Scientist: The target is a DUF3048 C-terminal domain-containing protein from an unclassified Paenibacillus, possibly just one domain of it: MKFQLEKYRVSYVYDAESKLYKRYINGDPHKDLDTGEQLTCSNVVILGTEHKVLDDVGRLSVNLEMGGEAILLQQGKVIRGSWIRRADDVIRIIKDNVEVPFYPGKTYFNIVPNKPDFESHIKLE

The starting binder is a nanobody: QVQLVETGGGLVQPGGSLRLSCTASGFISSINRMTWYRQAPGKQRELVAVIFSTVDYTNYTDSVRGRFTISRDNTKNMVYLQMNSLKPEDTAVYYCNVRNSDSWGQGTQVTVSS

Modelled complex:
């Protein structure tokens, strides 16, 4: 899958009562087209990736195979670690040599470039 | 905080081998992810190989899988890239890098030519 990244377009707000993250696009609630309800999730994953510009119109190729930095948001916590992907496996989040499991429910993956550094693409408030 | 110096490049014939070394100032055992990149003239820098210190995980870009091996020696503060069965398309400047770093060493030139 190919896409263009724009800084700070997607945001998530944690709701402690529901223990869910509510998804926003450009500051507006991101709603399910069928139900009209705002999209929520239990886990938010941010993956640092290598990007390669493919052509003159700015299409990007991203490396989702070779690992990188990651942030995992769960239960109001911020977990800073790494992501890996073994052959024929899913992306897994690692903190201090231990896989961090996702909580039950939906997980949204967000991809940011590694350059100039991973954290420069992320604003935590 | 970690400074990286790449060595071991050179001119070799197709099918030859080279071993690249990356010498680190500081403890690379505290750095979770080390990578080798390469950049051919007129092309973007590309990932070649990755090694993690905190999990037993290495990976490679498809074009070098089975020919290149990344390894590390924390006691010597070294990361290595063993390159076998070299091809002309492997010609590039090779760099090692750490996570969170926009700092690059000088790199080491690998030229594969008949």
């Amino acid at each position: 899958m190919k896409f263009q990244l724009e800084k700070y377009r997607v945001s998530y707000v944690y709701d402690a009562e529901s223990k869910l993250y509510k998804r926003y696009i450009n500051g507006d609630p991101h709603k399910d087209l069928d139900t009209g309800e705002q999209l929520t999730c239990s886990n938010v994953v941010i993956l640092g990736t290598e990007h390669k510009v493919l052509d003159d119109v700015g299409r990007l190729s991203v490396n989702l195979e070779m690992g990188g930095e990651a942030i995992l948001l769960q239960q109001g916590k911020v977990i800073r670690g790494s992501w890996i992907r073994r052959a024929d496996d899913v992306i897994r989040i690692i903190k201090d040599n231990v896989e961090v499991p996702f909580y039950p429910g939906k997980t949204y993956f967000n991809i940011v470039p590694n350059k100039p550094d991973f954290e420069s693409h992320i604003k935590l408030e | 905080q970690v400074q990286l110096v790449e060595t071991g490049g050179g001119l070799v014939q197709p099918g030859g081998s080279l071993r690249l070394s990356c010498t680190a100032s500081g403890f690379i055992s505290s750095i979770n992810r080390m990578t080798w990149y390469r950049q051919a003239p007129g092309k973007q820098r590309e990932l070649v190989a990755v090694i993690f210190s905190t999990v037993d995980y290495t990976n490679y870009t498809d074009s070098v899988r089975g020919r290149f091996t990344i390894s590390r020696d924390n006691t010597k503060n070294m990361v290595y890239l063993q390159m076998n069965s070299l091809k002309p398309e492997d010609t590039a400047v090779y760099y090692c890098n750490v996570r969170n770093s926009d700092s690059w060493g000088q790199g080491t030139q690998v030229t594969v030519s008949s």

How does it sit, with each chain numbered sequentially and not by an antibody scheme?

Colleague: These structures and binding effects are computed, not measured, and may be mistaken. The binder's CDR2 lies across target E65 to G67 and S82 to R86. Its framework residues Y37, Q44 and L47 meet the target strand carrying E50, K52 and V53. CDR1 reaches target G67, G68 and S82, while R99 in CDR3 forms a salt bridge with target E69.

Scientist: The first round makes N32D and N100S in the binder. N32 hydrogen-bonds to target S82, and N100 only grazes target E69. Is the pair predicted to strengthen or weaken binding?

Colleague: Predicted to strengthen it, so this becomes the current lead. D32 keeps the bond to target S82, while S100 hydrogen-bonds to target E50 and N114 and rests against the latter. Binder T54 and V55 lose their backbone bonds to target N97. Reaching target N114 may help, but neither substitution can be credited alone.

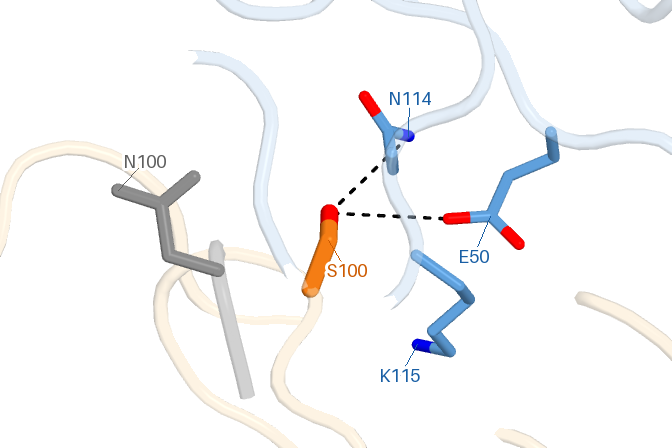
N100S near target E50, N114 and K115, with the old binder laid onto the new pose, the old side chain gray, the new one orange and target residues blue. The close-ups each come from a single predicted structure, whose polar contacts are dashed; some don't hold up in repeat predictions, and the text doesn't count them.

Scientist: Is S100R, replacing that serine beside target E50 and N114, deleterious to binding?

Colleague: Yes, it is predicted to be deleterious, and the current lead stays. The serine's contacts go, and the arginine lies near target R80. Repulsion between positive charges probably hurts in this pose, even though binder R99 gains contacts with target E69 and S82.

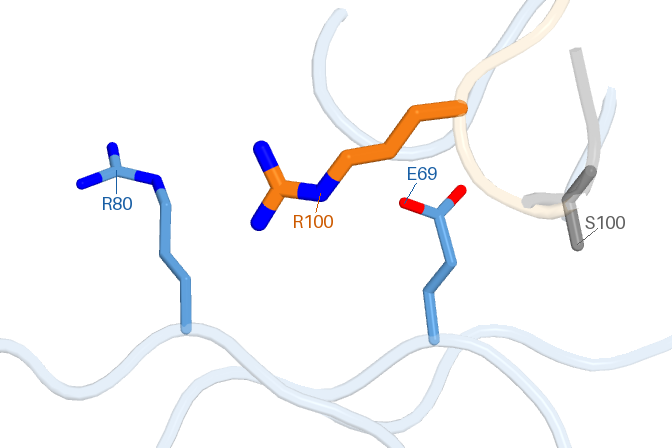
S100R with target E69 and R80, the old binder laid onto the new pose.

Scientist: Binder N59 hydrogen-bonds to the backbone of target E65 and leans on M66. True or false: the N59T variant binds less tightly than the current lead.

Colleague: True, it is predicted to bind less tightly, so N59 stays. Threonine still touches target M66 but loses the hydrogen bond, probably because its hydroxyl cannot reach as far as the amide.

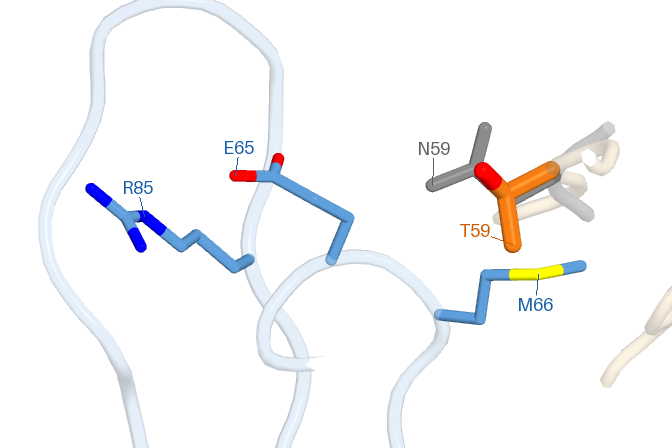
N59T with target E65, M66 and R85.

Scientist: Binder F52 lies against target G67 and S82. Binder Y57 covers target I84, R85 and R86 and bonds to the backbones of E65 and R85. Do F52Y and Y57E together disrupt association?

Colleague: Yes, predicted association is severely disrupted, and both are dropped. No reliable pose emerges, so the new contacts are unknown. Glutamate would lack the tyrosine's broad ring, though the added hydroxyl at position 52 could also be responsible.

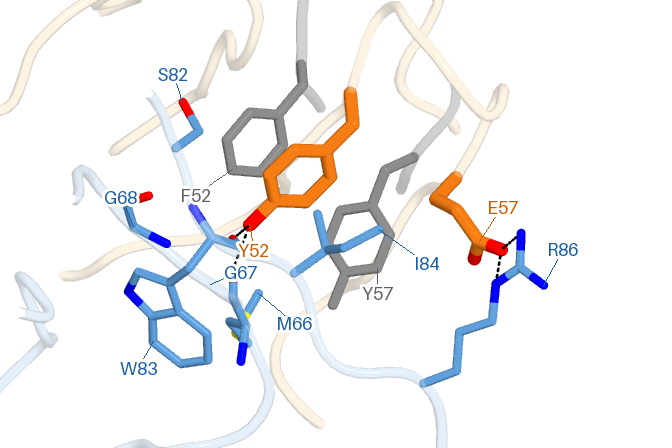
F52Y and Y57E with target residues including G67, S82, I84 and R86.

Scientist: Next, N59L replaces the binder's amide at target E65 and M66, and S100G removes its side chain at target E50 and N114. In short, what is the expected effect?

Colleague: They are expected to diminish binding greatly, and neither is kept. The binder cannot be placed with confidence. Leucine cannot make the amide's hydrogen bond, and glycine may loosen CDR3, but their effects cannot be separated.

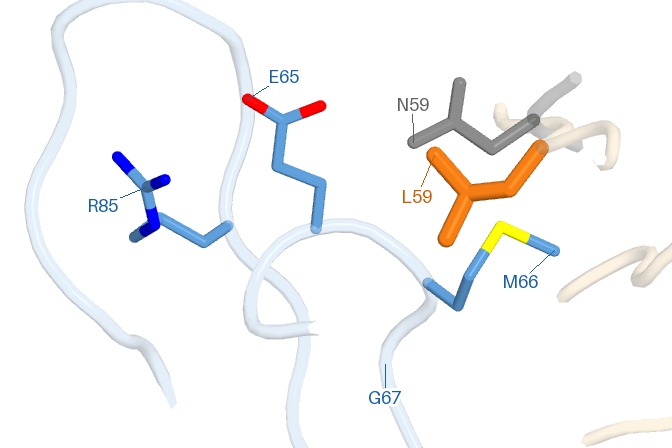
N59L with target E65, M66, G67 and R85.

Scientist: Binder S101 just brushes target P116. Is S101W predicted to strengthen or weaken binding?

Colleague: Neither; predicted binding stays about the same, and the current lead stands. Tryptophan also only skims target P116, while binder V55 picks up contact with target N97. The extra bulk seems to find little to hold.

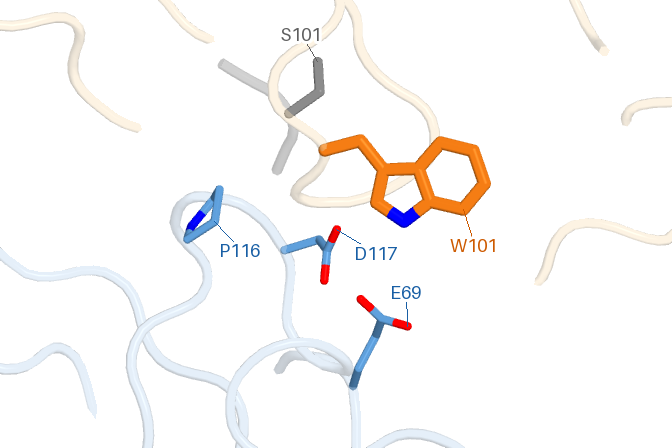
S101W with target E69, P116 and D117.

Scientist: S100A removes the binder hydroxyl that bonds to target E50 and N114. Is that deleterious?

Colleague: No, it is predicted to be neutral, and serine stays. Alanine loses the hydrogen bonds but still sits against target N114, which suggests those bonds add little. A polar group gives up bonds to water on binding, so its net gain can be small.

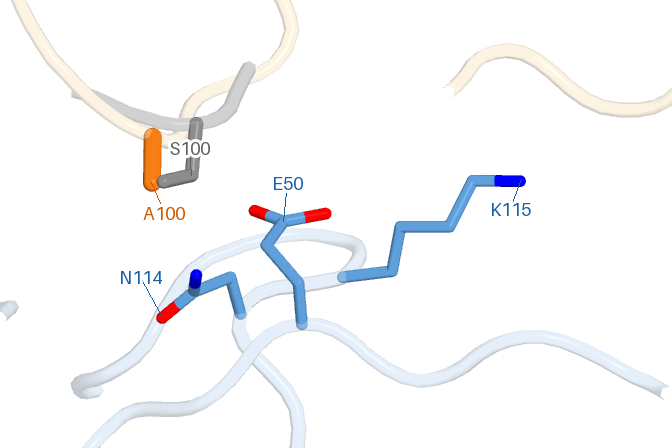
S100A with target E50, N114 and K115.

Scientist: Binder F52 contacts target G67 and S82, and binder V55 touches target I94. True or false: F52T with V55A binds less tightly than the current lead.

Colleague: True, far less tightly by prediction, so the pair is discarded. There is no dependable pose to inspect. Both substitutions shrink hydrophobic side chains, making lost packing a plausible cause.

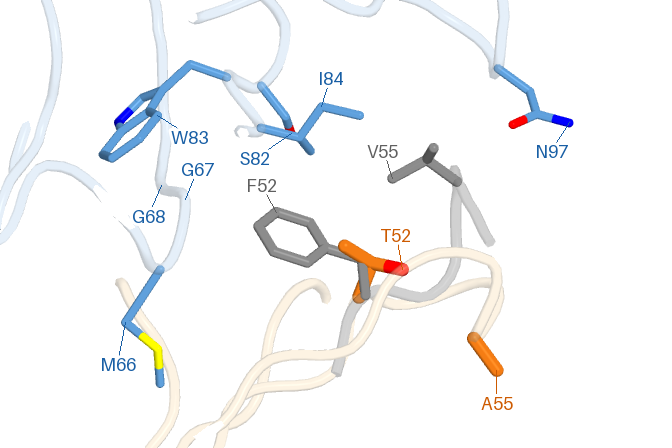
F52T and V55A laid onto the earlier design's pose, with target residues including G67, S82, I84 and N97.

Scientist: This round combines Y57D, at the tyrosine spanning target I84 to R86, with N97H. The binder's own N97 has no steady target contact. Do they disrupt association?

Colleague: Yes, modelled association is badly disrupted, with no trustworthy pose, and neither carries forward. A short aspartate is unlikely to replace the tyrosine's packing and backbone bonds, although histidine might also disturb CDR3.

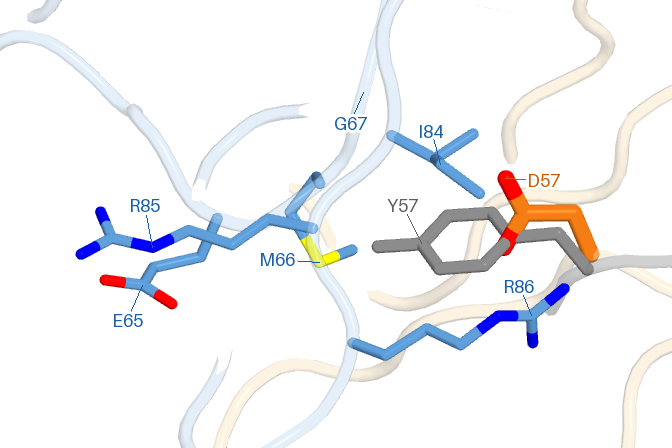
Y57D laid onto the earlier design's pose, with target residues including E65, I84, R85 and R86.

Scientist: Binder D56 bonds through its backbone to target R86, and binder N59 bonds to the backbone of target E65. What should I expect from D56F with N59M?

Colleague: Binding is expected to fall sharply, so the current lead is unchanged. The pose is uncertain. Methionine lacks the amide, as threonine and leucine did, but the phenylalanine may share the blame.

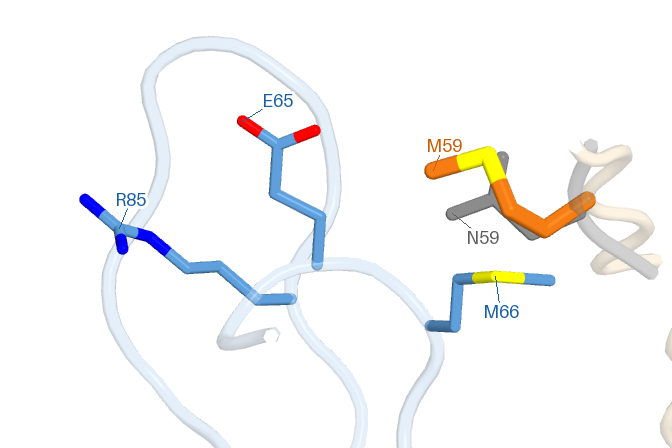
N59M with target E65, M66 and R85.

Scientist: Binder D102 rests on target K115 and P116. Is D102E predicted to strengthen or weaken binding?

Colleague: Neither; the prediction hardly moves, and D102 stays. The longer glutamate touches target D117 instead, bringing negative charges close together. The contacts don't explain why that is tolerated.

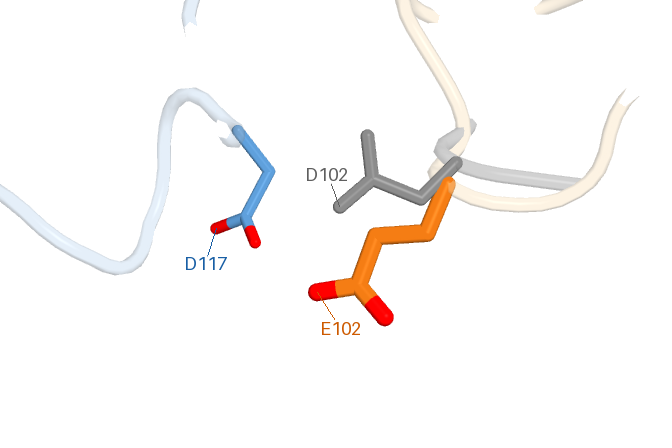
D102E with target D117, the old binder laid onto the new pose.

Scientist: Binder R33 lies over target G67 and G68 and hydrogen-bonds to the G67 backbone. Is R33W deleterious?

Colleague: No, it is computed to be neutral, and it is not adopted. Tryptophan gives up the hydrogen bond and lies against target G68 and E69. Glycine leaves the backbone accessible to a flat ring, so this packing may offset the loss.

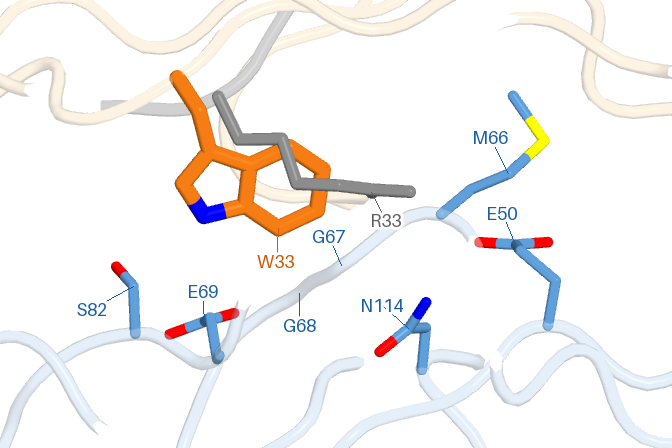
R33W with target residues including G67, G68 and E69.

Scientist: N59I changes the binder's contact with target E65 and M66, and D102Q its contact with target K115 and P116. True or false: this variant binds less tightly than the current lead.

Colleague: True, predicted binding is much weaker, with no settled pose, and both are dropped. Losing the N59 amide is the likelier cause, given N59T, but D102Q is not tested alone.

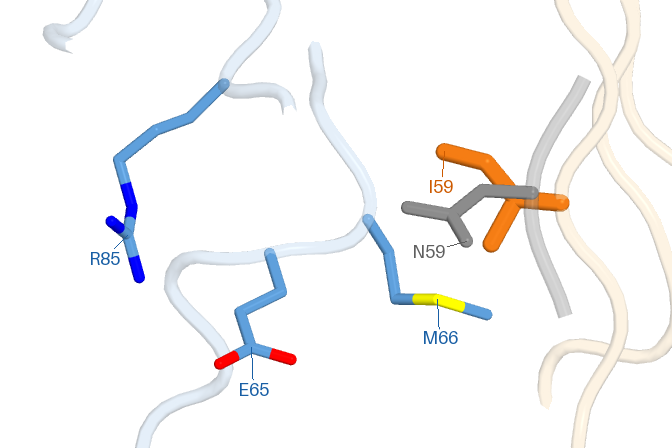
N59I with target E65, M66 and R85.

Scientist: Now R33F replaces the binder's arginine on target G67 and G68, and S101T its serine grazing target P116. Do they disrupt association?

Colleague: No, association is predicted to improve, and both join the current lead. F33 lies against target G68 and E69, and binder R99 gains packing against that glutamate. T101 still hardly meets target P116. A compact aromatic ring may suit this stretch of strand, though the substitutions are not separated.

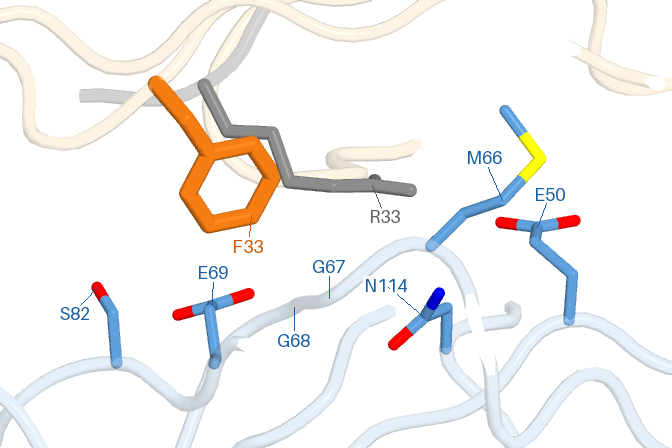
R33F with target residues including G67, G68 and E69.

Scientist: Binder V50 touches target M66, while binder Y57 holds target E65 and I84 to R86. Briefly, what is the expected effect of V50M with Y57D?

Colleague: They are expected to diminish binding drastically, and neither is kept. No credible pose results. Methionine might crowd target M66, but an acid replacing Y57 is the feature shared with earlier large losses.

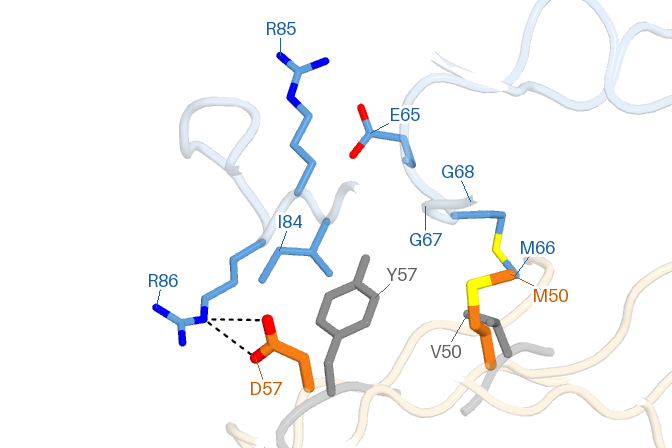
Y57D and V50M with target residues including E65, M66, I84, R85 and R86.

Scientist: Binder F33 covers target G68 and E69, and binder F52 now rests on target S82 and I84. Are F33I and F52W together predicted to strengthen or weaken binding?

Colleague: Predicted to weaken it greatly, so both phenylalanines stay. Without a reliable pose the reason is a guess: branched isoleucine may fit poorly where a flat ring lay, or tryptophan may be too large at position 52.

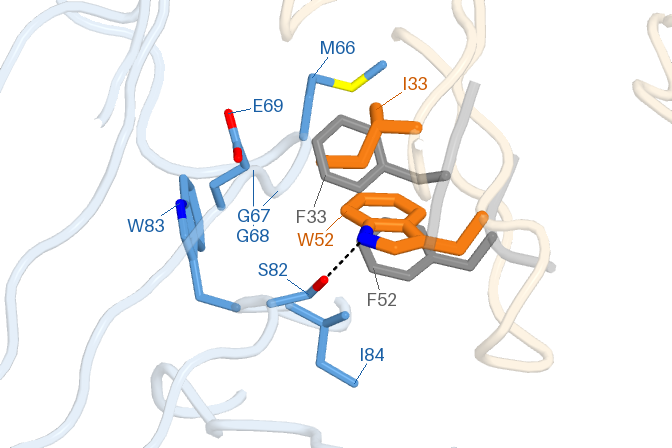
F52W and F33I with target residues including G68, E69, S82 and I84.

Scientist: In the current lead, S100 simply rests against target N114. Is S100R deleterious here?

Colleague: No, it is predicted to be advantageous, and it is kept. R100 hydrogen-bonds to the backbones of target M66 and G67, lies along N114, and bonds through its own backbone to target K115. Binder Y37 and D102 gain contacts with that lysine, and binder L47 with target N63, while binder V55 leaves target I94.

The same substitution lowered predicted binding when binder R33 still held the backbone of target G67. Replacing R33 plausibly freed that site and removed a competing positive charge, although the two backgrounds also differ at position 101.

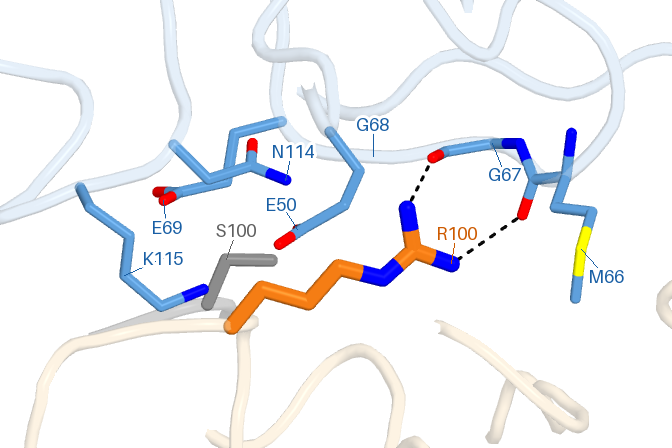
S100R with target residues including M66, G67, N114 and K115.

Scientist: Which design is best overall?

Colleague: The one carrying N32D, R33F, N100R and S101T relative to the start. It is predicted to bind far better than the starting design, with a confidently modelled interface: QVQLVETGGGLVQPGGSLRLSCTASGFISSIDFMTWYRQAPGKQRELVAVIFSTVDYTNYTDSVRGRFTISRDNTKNMVYLQMNSLKPEDTAVYYCNVRRTDSWGQGTQVTVSS

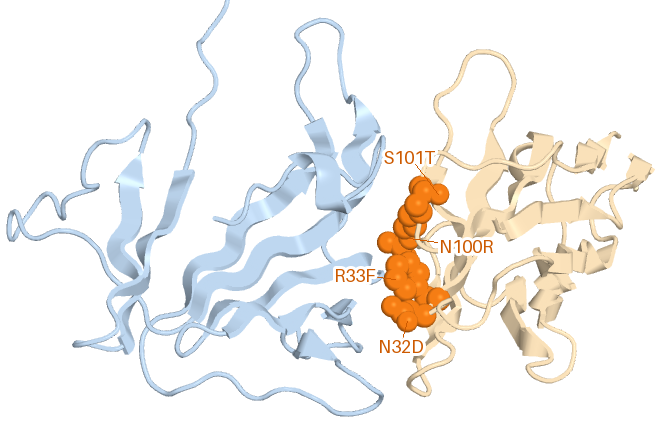
The whole final complex, with the target pale blue, the binder pale orange and side chains that differ from the start as orange spheres.

Scientist: So what does this target want from a binder?

Colleague: The predictions favor rings against its strands and hydrogen bonds to the backbone of its loops. In the binder's CDR2, that means F52 on target S82 and I84, Y57 across target I84 to R86, and the N59 amide reaching the backbone of target E65. They also favor F33 on target G68 and E69 and, in that setting, R100 reaching target M66 and G67. Around these, binder R99 and E46 form salt bridges with target E69 and K52 respectively, and binder Y37 and L47 meet target E50, though no round varies those four.

Binder positions 101 and 102 look more tolerant, at least of S101W and D102E. The predictions argue against replacing N59 or having arginine at both 33 and 100. They also disfavor acids at 57 and resizing F52, although that evidence comes only from paired substitutions.